Client: The site on this GYD domain-containing protein from Nitrospina sp. mixes glutamates and lysines with glycines, which offer only backbone. How does an antibody Fv fit such a polar surface?

Target: MAKYHILGKFTDQGIKNVKETVKRSERFEEMAKGKGVEITEIMWLLGEHDVFCIAEAENDQTVTALLLQAGSLGFLTTSTSRAFTRDEMEDIVKQMN

Starting Fv: VH: QVQLVQSGAELKKPGSSVKVSCKASGYTSTKLILNWVKQAPGQGLEWIGRININNGKTHYNQDFKDKATLTVDKSTNTAYMELSSLRSEDTAVYYCARSFASSLLDWGQGTLVTVSS VL: DIQMTQSPSTLSASVGDRVTITCKASENIDNHLSWYQQKPGKAPKLLIYGASNLKTGVPSRFSGSGSGTDFTLTISSLQPDDFATYYCGQMYDTVLTFGQGTKVEVK

Predicted structure:
């Protein structure tokens, strides 16, 4: 399974309705499960970004489908990175020469 | 890859108890949820319950609430299932399986528990 | 609890046949349905997740369809390796339930 680091910012709609943010995250986790995505961490942040999560899925397409569907609800914009574990990075470095 | 290795086969007398282990390896996440599944000889699959290895939270099938007790040893990344007051109908292969999304992705090899006089 | 009903219980087929197995949930489970293959003496193996998504490494002759309460596993051209018992399972509810299984055997 591949790991993904996801940062979110509330839209205007998202912050105006911020009292629902925890319930929205529960709905997001249920949506994710149905698409074969496991959410392993969710946290709310103080700073430039408002929400952080870690996801696991088989491939980029699976995560992209989830994030587009969730994003279409209009509460968050997201910035996503493919994340590598220590063991994965050790293997990647071996391929450098 | 996550690997689940279960303890060996058990032969038990009626009225005794048994404790089956399931050790997870190759897993680096802070979230690991293990399910226990019963398969009696020639029968289908029956879910017993699950446990979160990191916090010990459990959920049980009501049919097994008085039969099975799920515990963890976080230091060894091992889940345990204890079956009490063993009867002949408890004879089965017991699997541990890791939750991933809405599926059971990784499965242990199974542990045969035989209950006979 | 959500009851999962598979049909048929046993299916006799030949290599090359199109095989269809159905699974019906007693209530809506959206797409939180998986299909498993089990061979004698072995643990079940995940084939299909989210009703229709093929697990990496599973041959493309396997496909899943359906949502809500009615689900289908299809093997487009049965191979010798496909003689096994198949289970559907739901994880929509807190309590996981499985279908009773479908044994696919040589005709």
């Amino acid at each position: 399974m591949a790991k993904y680091h996801i940062l979110g910012k509330f839209t205007d709609q998202g912050i105006k309705n911020v009292k629902e943010t925890v319930k929205r995250s529960e709905r997001f986790e249920e949506m994710a499960k149905g698409k074969g995505v496991e959410i392993t961490e969710i946290m709310w942040l103080l700073g430039e970004h408002d929400v952080f999560c870690i996801a696991e899925a088989e491939n980029d397409q699976t995560v992209t489908a989830l994030l587009l569907q969730a994003g279409s609800l209009g509460f968050l914009t997201t910035s996503t990175s493919r994340a590598f574990t220590r063991d994965e990075m050790e293997d990647i470095v071996k391929q450098m020469n | 890859q996550v690997q689940l290795v279960q303890s060996g086969a058990e032969l038990k007398k009626p009225g005794s108890s048994v404790k089956v282990s399931c050790k997870a390896s190759g897993y680096t996440s802070t979230k690991l949820i293990l399910n226990w599944v019963k398969q009696a000889p020639g029968q289908g699959l029956e879910w017993i319950g699950r446990i979160n290895i990191n916090n010990g939270k459990t959920h049980y099938n009501q049919d097994f609430k008085d039969k099975a007790t799920l515990t963890v040893d976080k230091s060894t990344n091992t889940a345990y299932m204890e079956l009490s007051s063993l009867r002949s109908e408890d004879t089965a292969v017991y699997y541990c399986a890791r939750s991933f999304a809405s599926s059971l992705l990784d499965w242990g090899q199974g542990t045969l528990v035989t209950v006979s006089s | 609890d959500i009851q999962m009903t598979q049909s048929p219980s046993t299916l006799s087929a030949s290599v090359g046949d199109r095989v269809t197995i159905t699974c019906k949930a007693s209530e809506n489970i959206d797409n939180h349905l998986s299909w498993y293959q089990q061979k004698p003496g072995k643990a079940p193996k995940l084939l299909i997740y989210g009703a229709s998504n093929l697990k990496t490494g599973v041959p493309s002759r396997f496909s899943g369809s359906g949502s809500g309460t009615d689900f289908t596993l299809t093997i487009s051209s049965l191979q010798p390796d496909d003689f096994a018992t198949y289970y559907c399972g739901q994880m929509y509810d807190t309590v996981l339930t499985f279908g009773q299984g479908t044994k696919v055997e040589v005709k």

Consultant: We have only computed structures and outcomes to go on, with no measurements. Numbering is sequential along each chain. Antibody residues are marked heavy or light, and the rest belong to the target.

Client: Would a candidate with aspartate in place of light Asn31, in CDR-L1, beat the starting design?

Consultant: Most likely, yes, and it becomes the parent sequence. Asparagine hydrogen-bonds to the backbone of target Gly34, whereas aspartate only rests against that residue. The contacts don't explain the gain, though a negative charge may suit nearby Lys35.

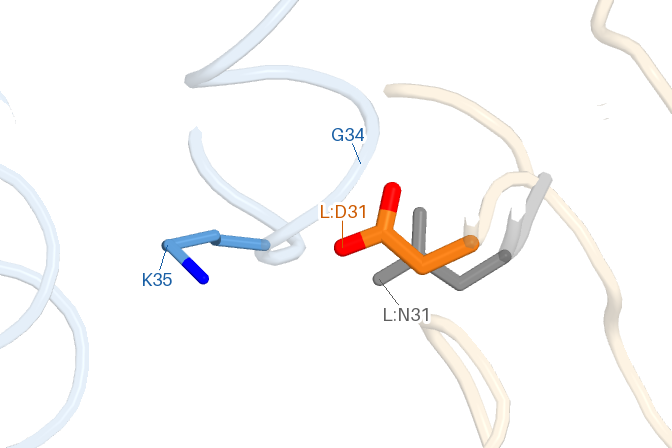
Aspartate in place of light Asn31 near Gly34 and Lys35, with the old side chain gray, the new orange and the target blue. The close-ups each come from a single predicted structure, whose polar contacts are dashed; a bond that most other predictions lack is treated as absent in the text.

Client: If the parent acquires leucine in place of light Asn53, which way does binding move?

Consultant: Sharply downward, in the prediction. This CDR-L2 asparagine only grazes target Lys35, yet the candidate has no reliable docking arrangement. So faint a contact doesn't explain that.

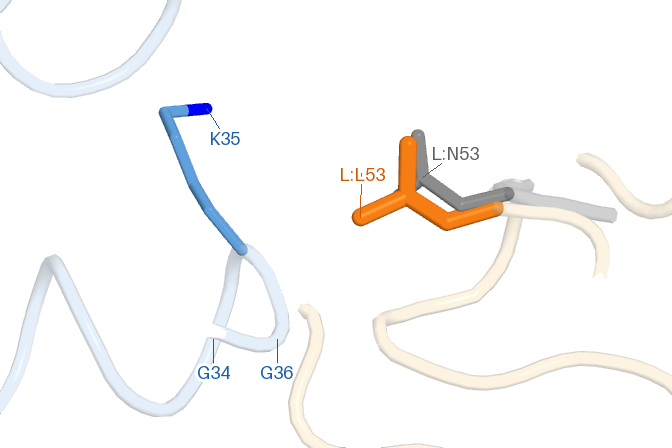
Leucine in place of light Asn53, overlaid on the parent's pose near Gly34, Lys35 and Gly36.

Client: True or false: proline in place of heavy Thr30, glutamate in place of heavy Ser99 and isoleucine in place of heavy Leu105 together change little.

Consultant: False; predicted binding improves, and all three carry forward. In CDR-H1, proline settles against target Thr40, where threonine only brushes Thr40 and Glu41. In CDR-H3, position 99 makes no lasting contact either way, and isoleucine keeps leucine's contact with Met1. Proline may stiffen its loop, but the credit can't be divided.

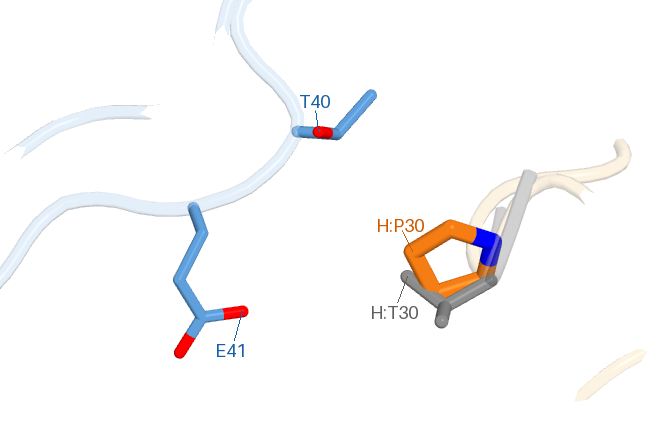
Proline in place of heavy Thr30, near Thr40 and Glu41.

Client: What does phenylalanine in place of light Met91 do to the interaction?

Consultant: It is predicted to loosen it. Neither side chain at this CDR-L3 position steadily touches the target, and heavy Ser102 even gains a backbone hydrogen bond with Lys33. The contacts leave the loss unexplained.

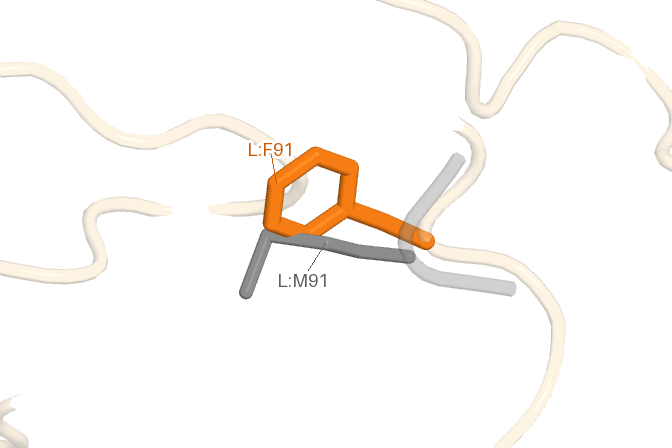
Phenylalanine in place of light Met91, with no target residue close enough to draw.

Client: Would leucine in place of light Asn53 beat the parent as it now stands?

Consultant: Most likely, yes, and it is kept. Leucine lightly touches target Gly36 and Thr62 as well as Lys35. Heavy Lys31 gains contact with Thr40, while heavy Ser102 loses its packing against Lys33. The reversal suggests that this mutation's effect depends on the heavy-chain changes made in between.

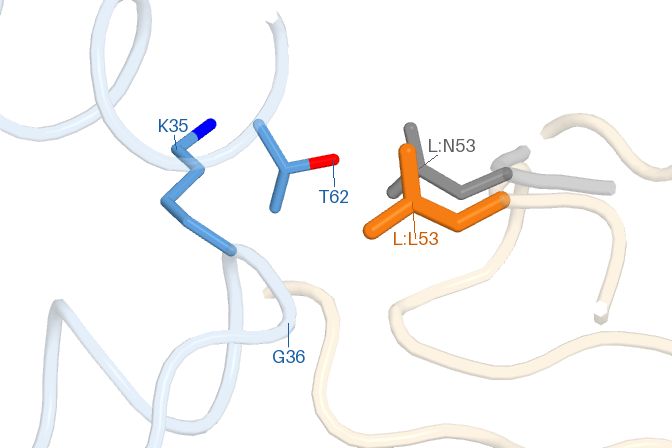
Leucine in place of light Asn53, near Lys35, Gly36 and Thr62.

Client: With serine in place of light Asp31, where does binding go?

Consultant: Probably nowhere, so aspartate stays. In this parent it lies against target Gly34 and forms a salt bridge with Lys35. Serine trades both for a hydrogen bond to the Gly34 backbone, apparently an even exchange.

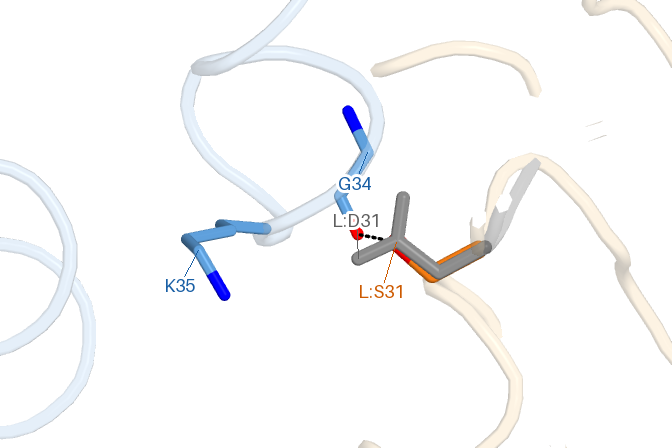
Serine in place of light Asp31, near Gly34 and Lys35.

Client: True or false: tyrosine in place of heavy Ser29, serine in place of heavy Pro30 and glycine in place of heavy Ile105 make little difference.

Consultant: False; modelled binding deteriorates badly, with no trustworthy pose. The candidate gives up the serine that hydrogen-bonds to target Glu56, the proline against Thr40 and a faint touch on Met1. Any of them could matter.

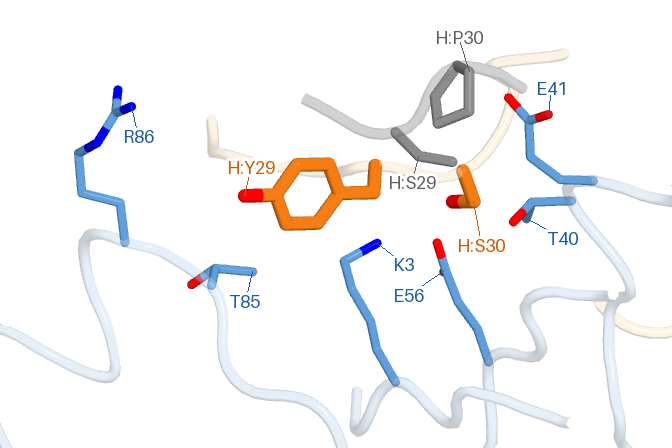
Tyrosine in place of heavy Ser29 and serine in place of heavy Pro30, overlaid on the parent's pose near Thr40 and Glu56.

Client: What comes of glycine in place of heavy Ser29, tyrosine in place of light Asp31 and arginine in place of light Tyr49?

Consultant: The predicted interaction loosens greatly. Glycine loses the hydrogen bond to target Glu56, although heavy Tyr27 picks one up. The new tyrosine loses the Lys35 salt bridge and hardly reaches Gly34. At framework position 49, arginine keeps contact with Gly36 but swaps the ring's packing and hydrogen bond with Glu58 for a salt bridge. The new bonds apparently cannot offset the combined losses.

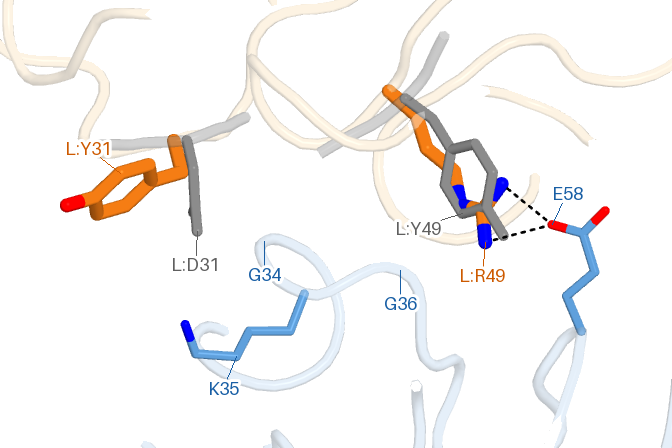
Arginine in place of light Tyr49 and tyrosine in place of light Asp31, near Gly34, Lys35, Gly36 and Glu58.

Client: Would arginine in place of light His32 outdo the parent?

Consultant: Probably not; it would fall far short. Arginine keeps histidine's hydrogen bond to the backbone of target Glu30 and adds a salt bridge there. But the ring's packing against Lys33 and Gly34 disappears, as do light Asp31's contacts. A close fit on this helix seems worth more than an exposed charge pair.

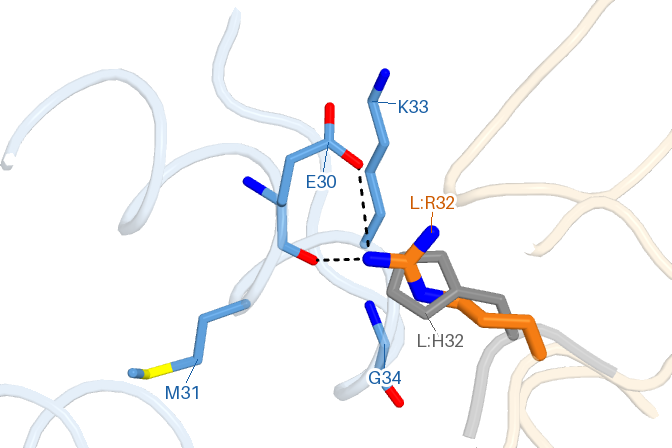
Arginine in place of light His32, near Glu30, Lys33 and Gly34.

Client: Which way does tyrosine in place of heavy Ala101 move binding?

Consultant: Steeply downward, most likely, with no dependable pose. This CDR-H3 alanine nestles against target Lys33 and Gly36 while its backbone hydrogen-bonds to Glu38. There is probably no room for a ring.

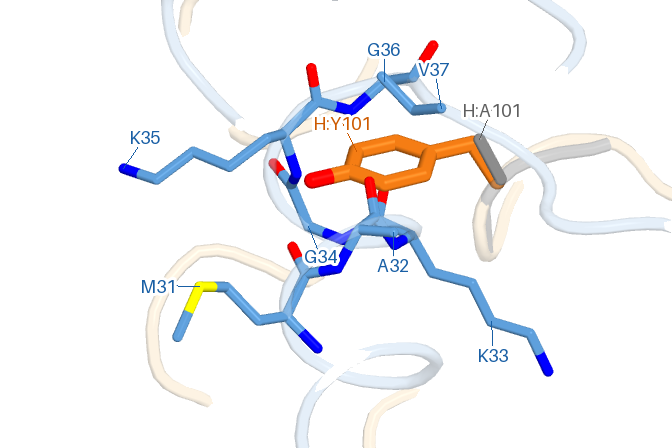
Tyrosine in place of heavy Ala101, overlaid on the parent's pose near Lys33 and Gly36.

Client: True or false: methionine in place of heavy Phe100, tyrosine in place of light Leu54 and isoleucine in place of light Lys55 hardly matter.

Consultant: False; computed binding drops heavily, and the placement is uncertain. The phenylalanine lies against target Met1, Glu38 and Glu56, while the two light residues only skim Glu58. Losing the ring is a plausible cause, but it isn't isolated here.

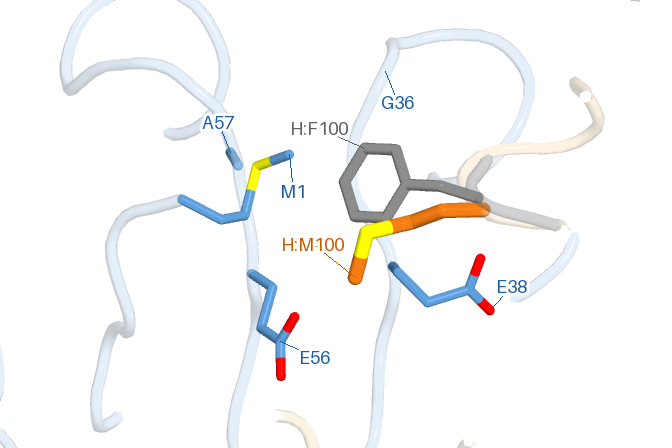
Methionine in place of heavy Phe100, overlaid on the parent's pose near Met1, Glu38 and Glu56.

Client: What does histidine in place of heavy Phe100 do alone?

Consultant: It loosens the predicted interaction greatly. Histidine touches the same three target residues and adds a hydrogen bond to the Glu56 backbone, and heavy Ile105 closes on Met1. The contacts alone don't explain it. Perhaps a larger, nonpolar ring better covers the methionine and the glutamates' carbon stems.

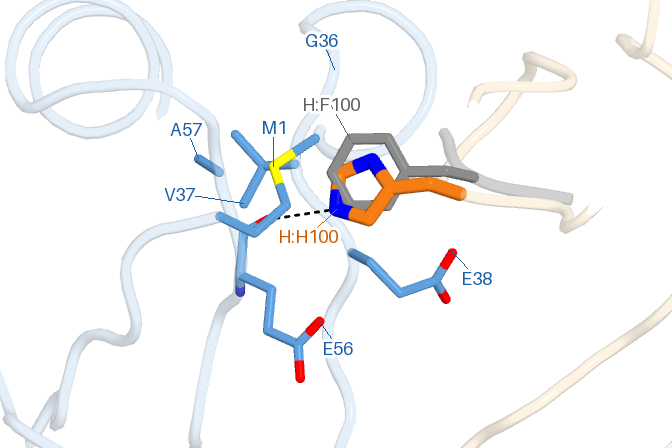
Histidine in place of heavy Phe100, near Met1, Glu38 and Glu56.

Client: Would isoleucine in place of heavy Phe100, glutamate in place of light Asp31 and phenylalanine in place of light Leu54 beat the parent?

Consultant: Probably not; it would trail far behind, without a credible pose. Isoleucine is nonpolar but lacks the flat face offered to target Met1, and glutamate lengthens the side chain paired with Lys35. A ring also arrives near Glu58, so the cause stays open.

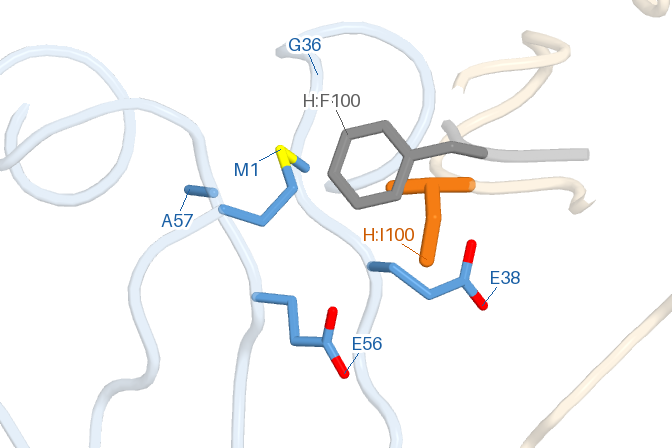
Isoleucine in place of heavy Phe100, near Met1, Glu38 and Glu56.

Client: And with arginine in place of heavy Phe100, which way does binding go?

Consultant: Far downward, most likely, with no convincing arrangement. Target Glu38 and Glu56 might seem to invite a positive charge, but this spot appears to favor nonpolar packing.

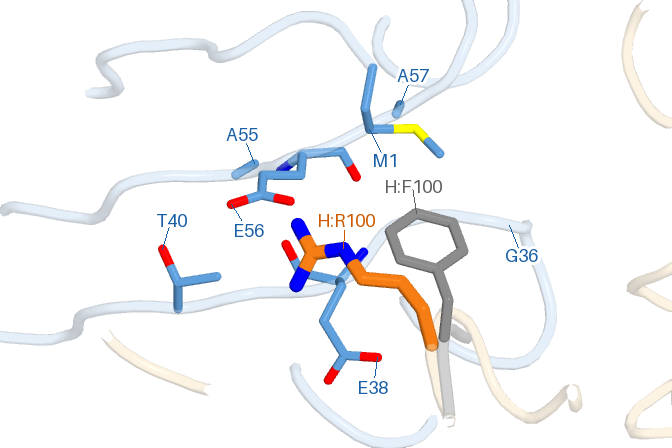
Arginine in place of heavy Phe100, overlaid on the parent's pose near Met1, Glu38 and Glu56.

Client: True or false: asparagine in place of light Gly50 changes binding very little.

Consultant: False; predicted binding deteriorates sharply. Glycine just brushes target Gly34, while asparagine hydrogen-bonds to the backbones of Lys33 and Gly34. Heavy Ile105 gains packing on Met1, but heavy Ala101 loses Lys33, and light Asp31 loses Gly34 and Lys35. The added side chain may wedge its neighbors off the helix.

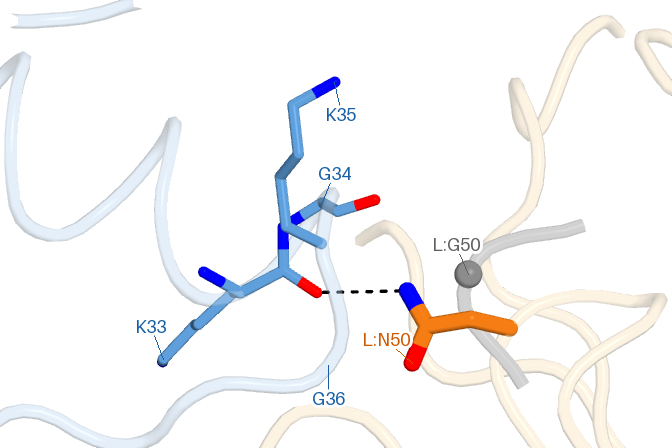
Asparagine in place of light Gly50, near Lys33 and Gly34.

Client: What do tyrosine in place of heavy Ser102, isoleucine in place of light Leu54 and tyrosine in place of light Thr56 do?

Consultant: They are predicted to loosen the interaction greatly, leaving the pose unresolved. The serine and leucine only graze target Lys33 and Glu58 respectively, but the threonine hydrogen-bonds to Glu58 through both backbone and side chain. Disrupting that grip or crowding Lys33 could be responsible.

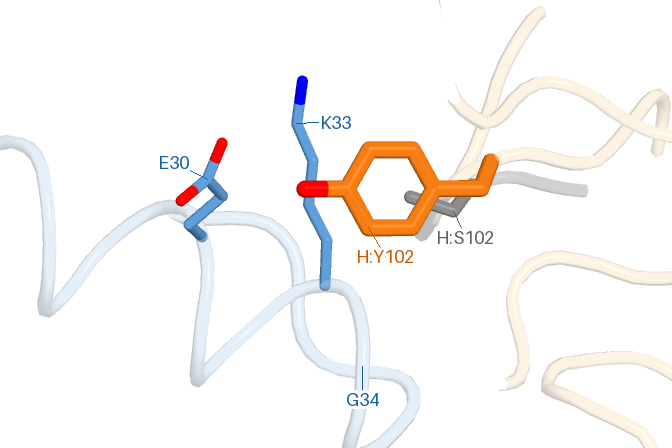
Tyrosine in place of heavy Ser102, near Glu30, Lys33 and Gly34.

Client: Would tyrosine in place of heavy Ser29, by itself, beat the parent?

Consultant: Probably not; it would fall short. Serine's hydrogen bond to target Glu56 goes, and tyrosine finds no lasting contact. Its hydroxyl presumably sits too far out to substitute.

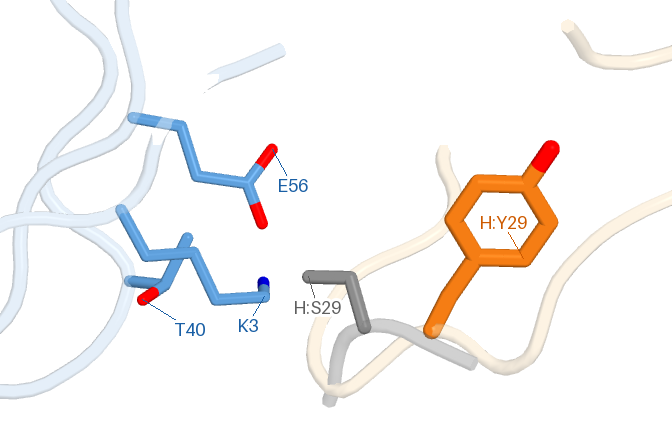
Tyrosine in place of heavy Ser29, near Lys3, Thr40 and Glu56.

Client: Where does leucine in place of heavy Ser29 take binding?

Consultant: Downward, most likely. Leucine cannot make that hydrogen bond and only skims target Lys3 and Glu56, while heavy Lys31 loses its packing against Glu38. Every replacement here is consistent with a preference for a short hydrogen-bond donor.

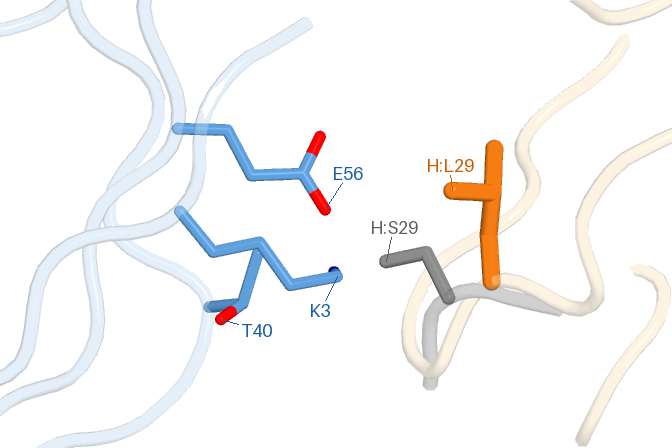
Leucine in place of heavy Ser29, near Lys3, Thr40 and Glu56.

Client: Which design comes out best?

Consultant: The one carrying heavy Pro30, Glu99 and Ile105 with light Asp31 and Leu53. It is predicted to bind far better than the start, with a confidently modelled interface.

Its sequence: VH: QVQLVQSGAELKKPGSSVKVSCKASGYTSPKLILNWVKQAPGQGLEWIGRININNGKTHYNQDFKDKATLTVDKSTNTAYMELSSLRSEDTAVYYCAREFASSLIDWGQGTLVTVSS VL: DIQMTQSPSTLSASVGDRVTITCKASENIDDHLSWYQQKPGKAPKLLIYGASLLKTGVPSRFSGSGSGTDFTLTISSLQPDDFATYYCGQMYDTVLTFGQGTKVEVK

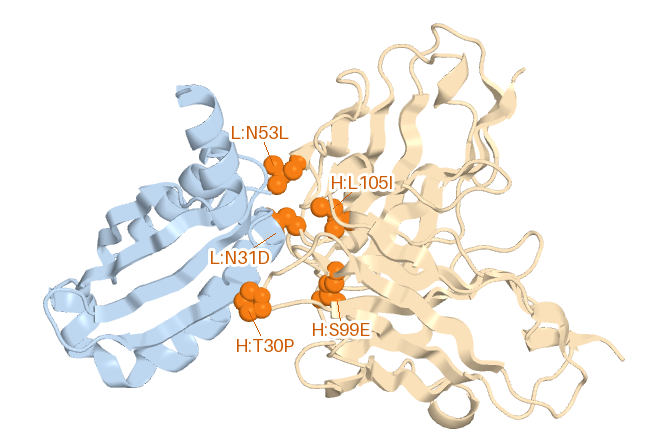
The final complex, with the target pale blue, the binder pale orange and side chains that differ from the start as orange spheres.

Client: So what does this target want from a binder?

Consultant: The predictions favor a nonpolar aromatic ring at heavy 100 against target Met1, Glu38 and Glu56, with small residues at heavy 101 and light 50 near the end of the helix. They favor histidine at light 32 against Lys33 and Gly34, aspartate or serine at light 31, and a short hydroxyl at heavy 29 for Glu56.

The best model also has heavy Pro30 against Thr40, heavy Lys31 paired with Glu38, and light Tyr49 and Thr56 holding Glu58, though none is tested alone. The predictions argue against adding bulk at the small positions, and against giving up close packing for an extra salt bridge or hydrogen bond.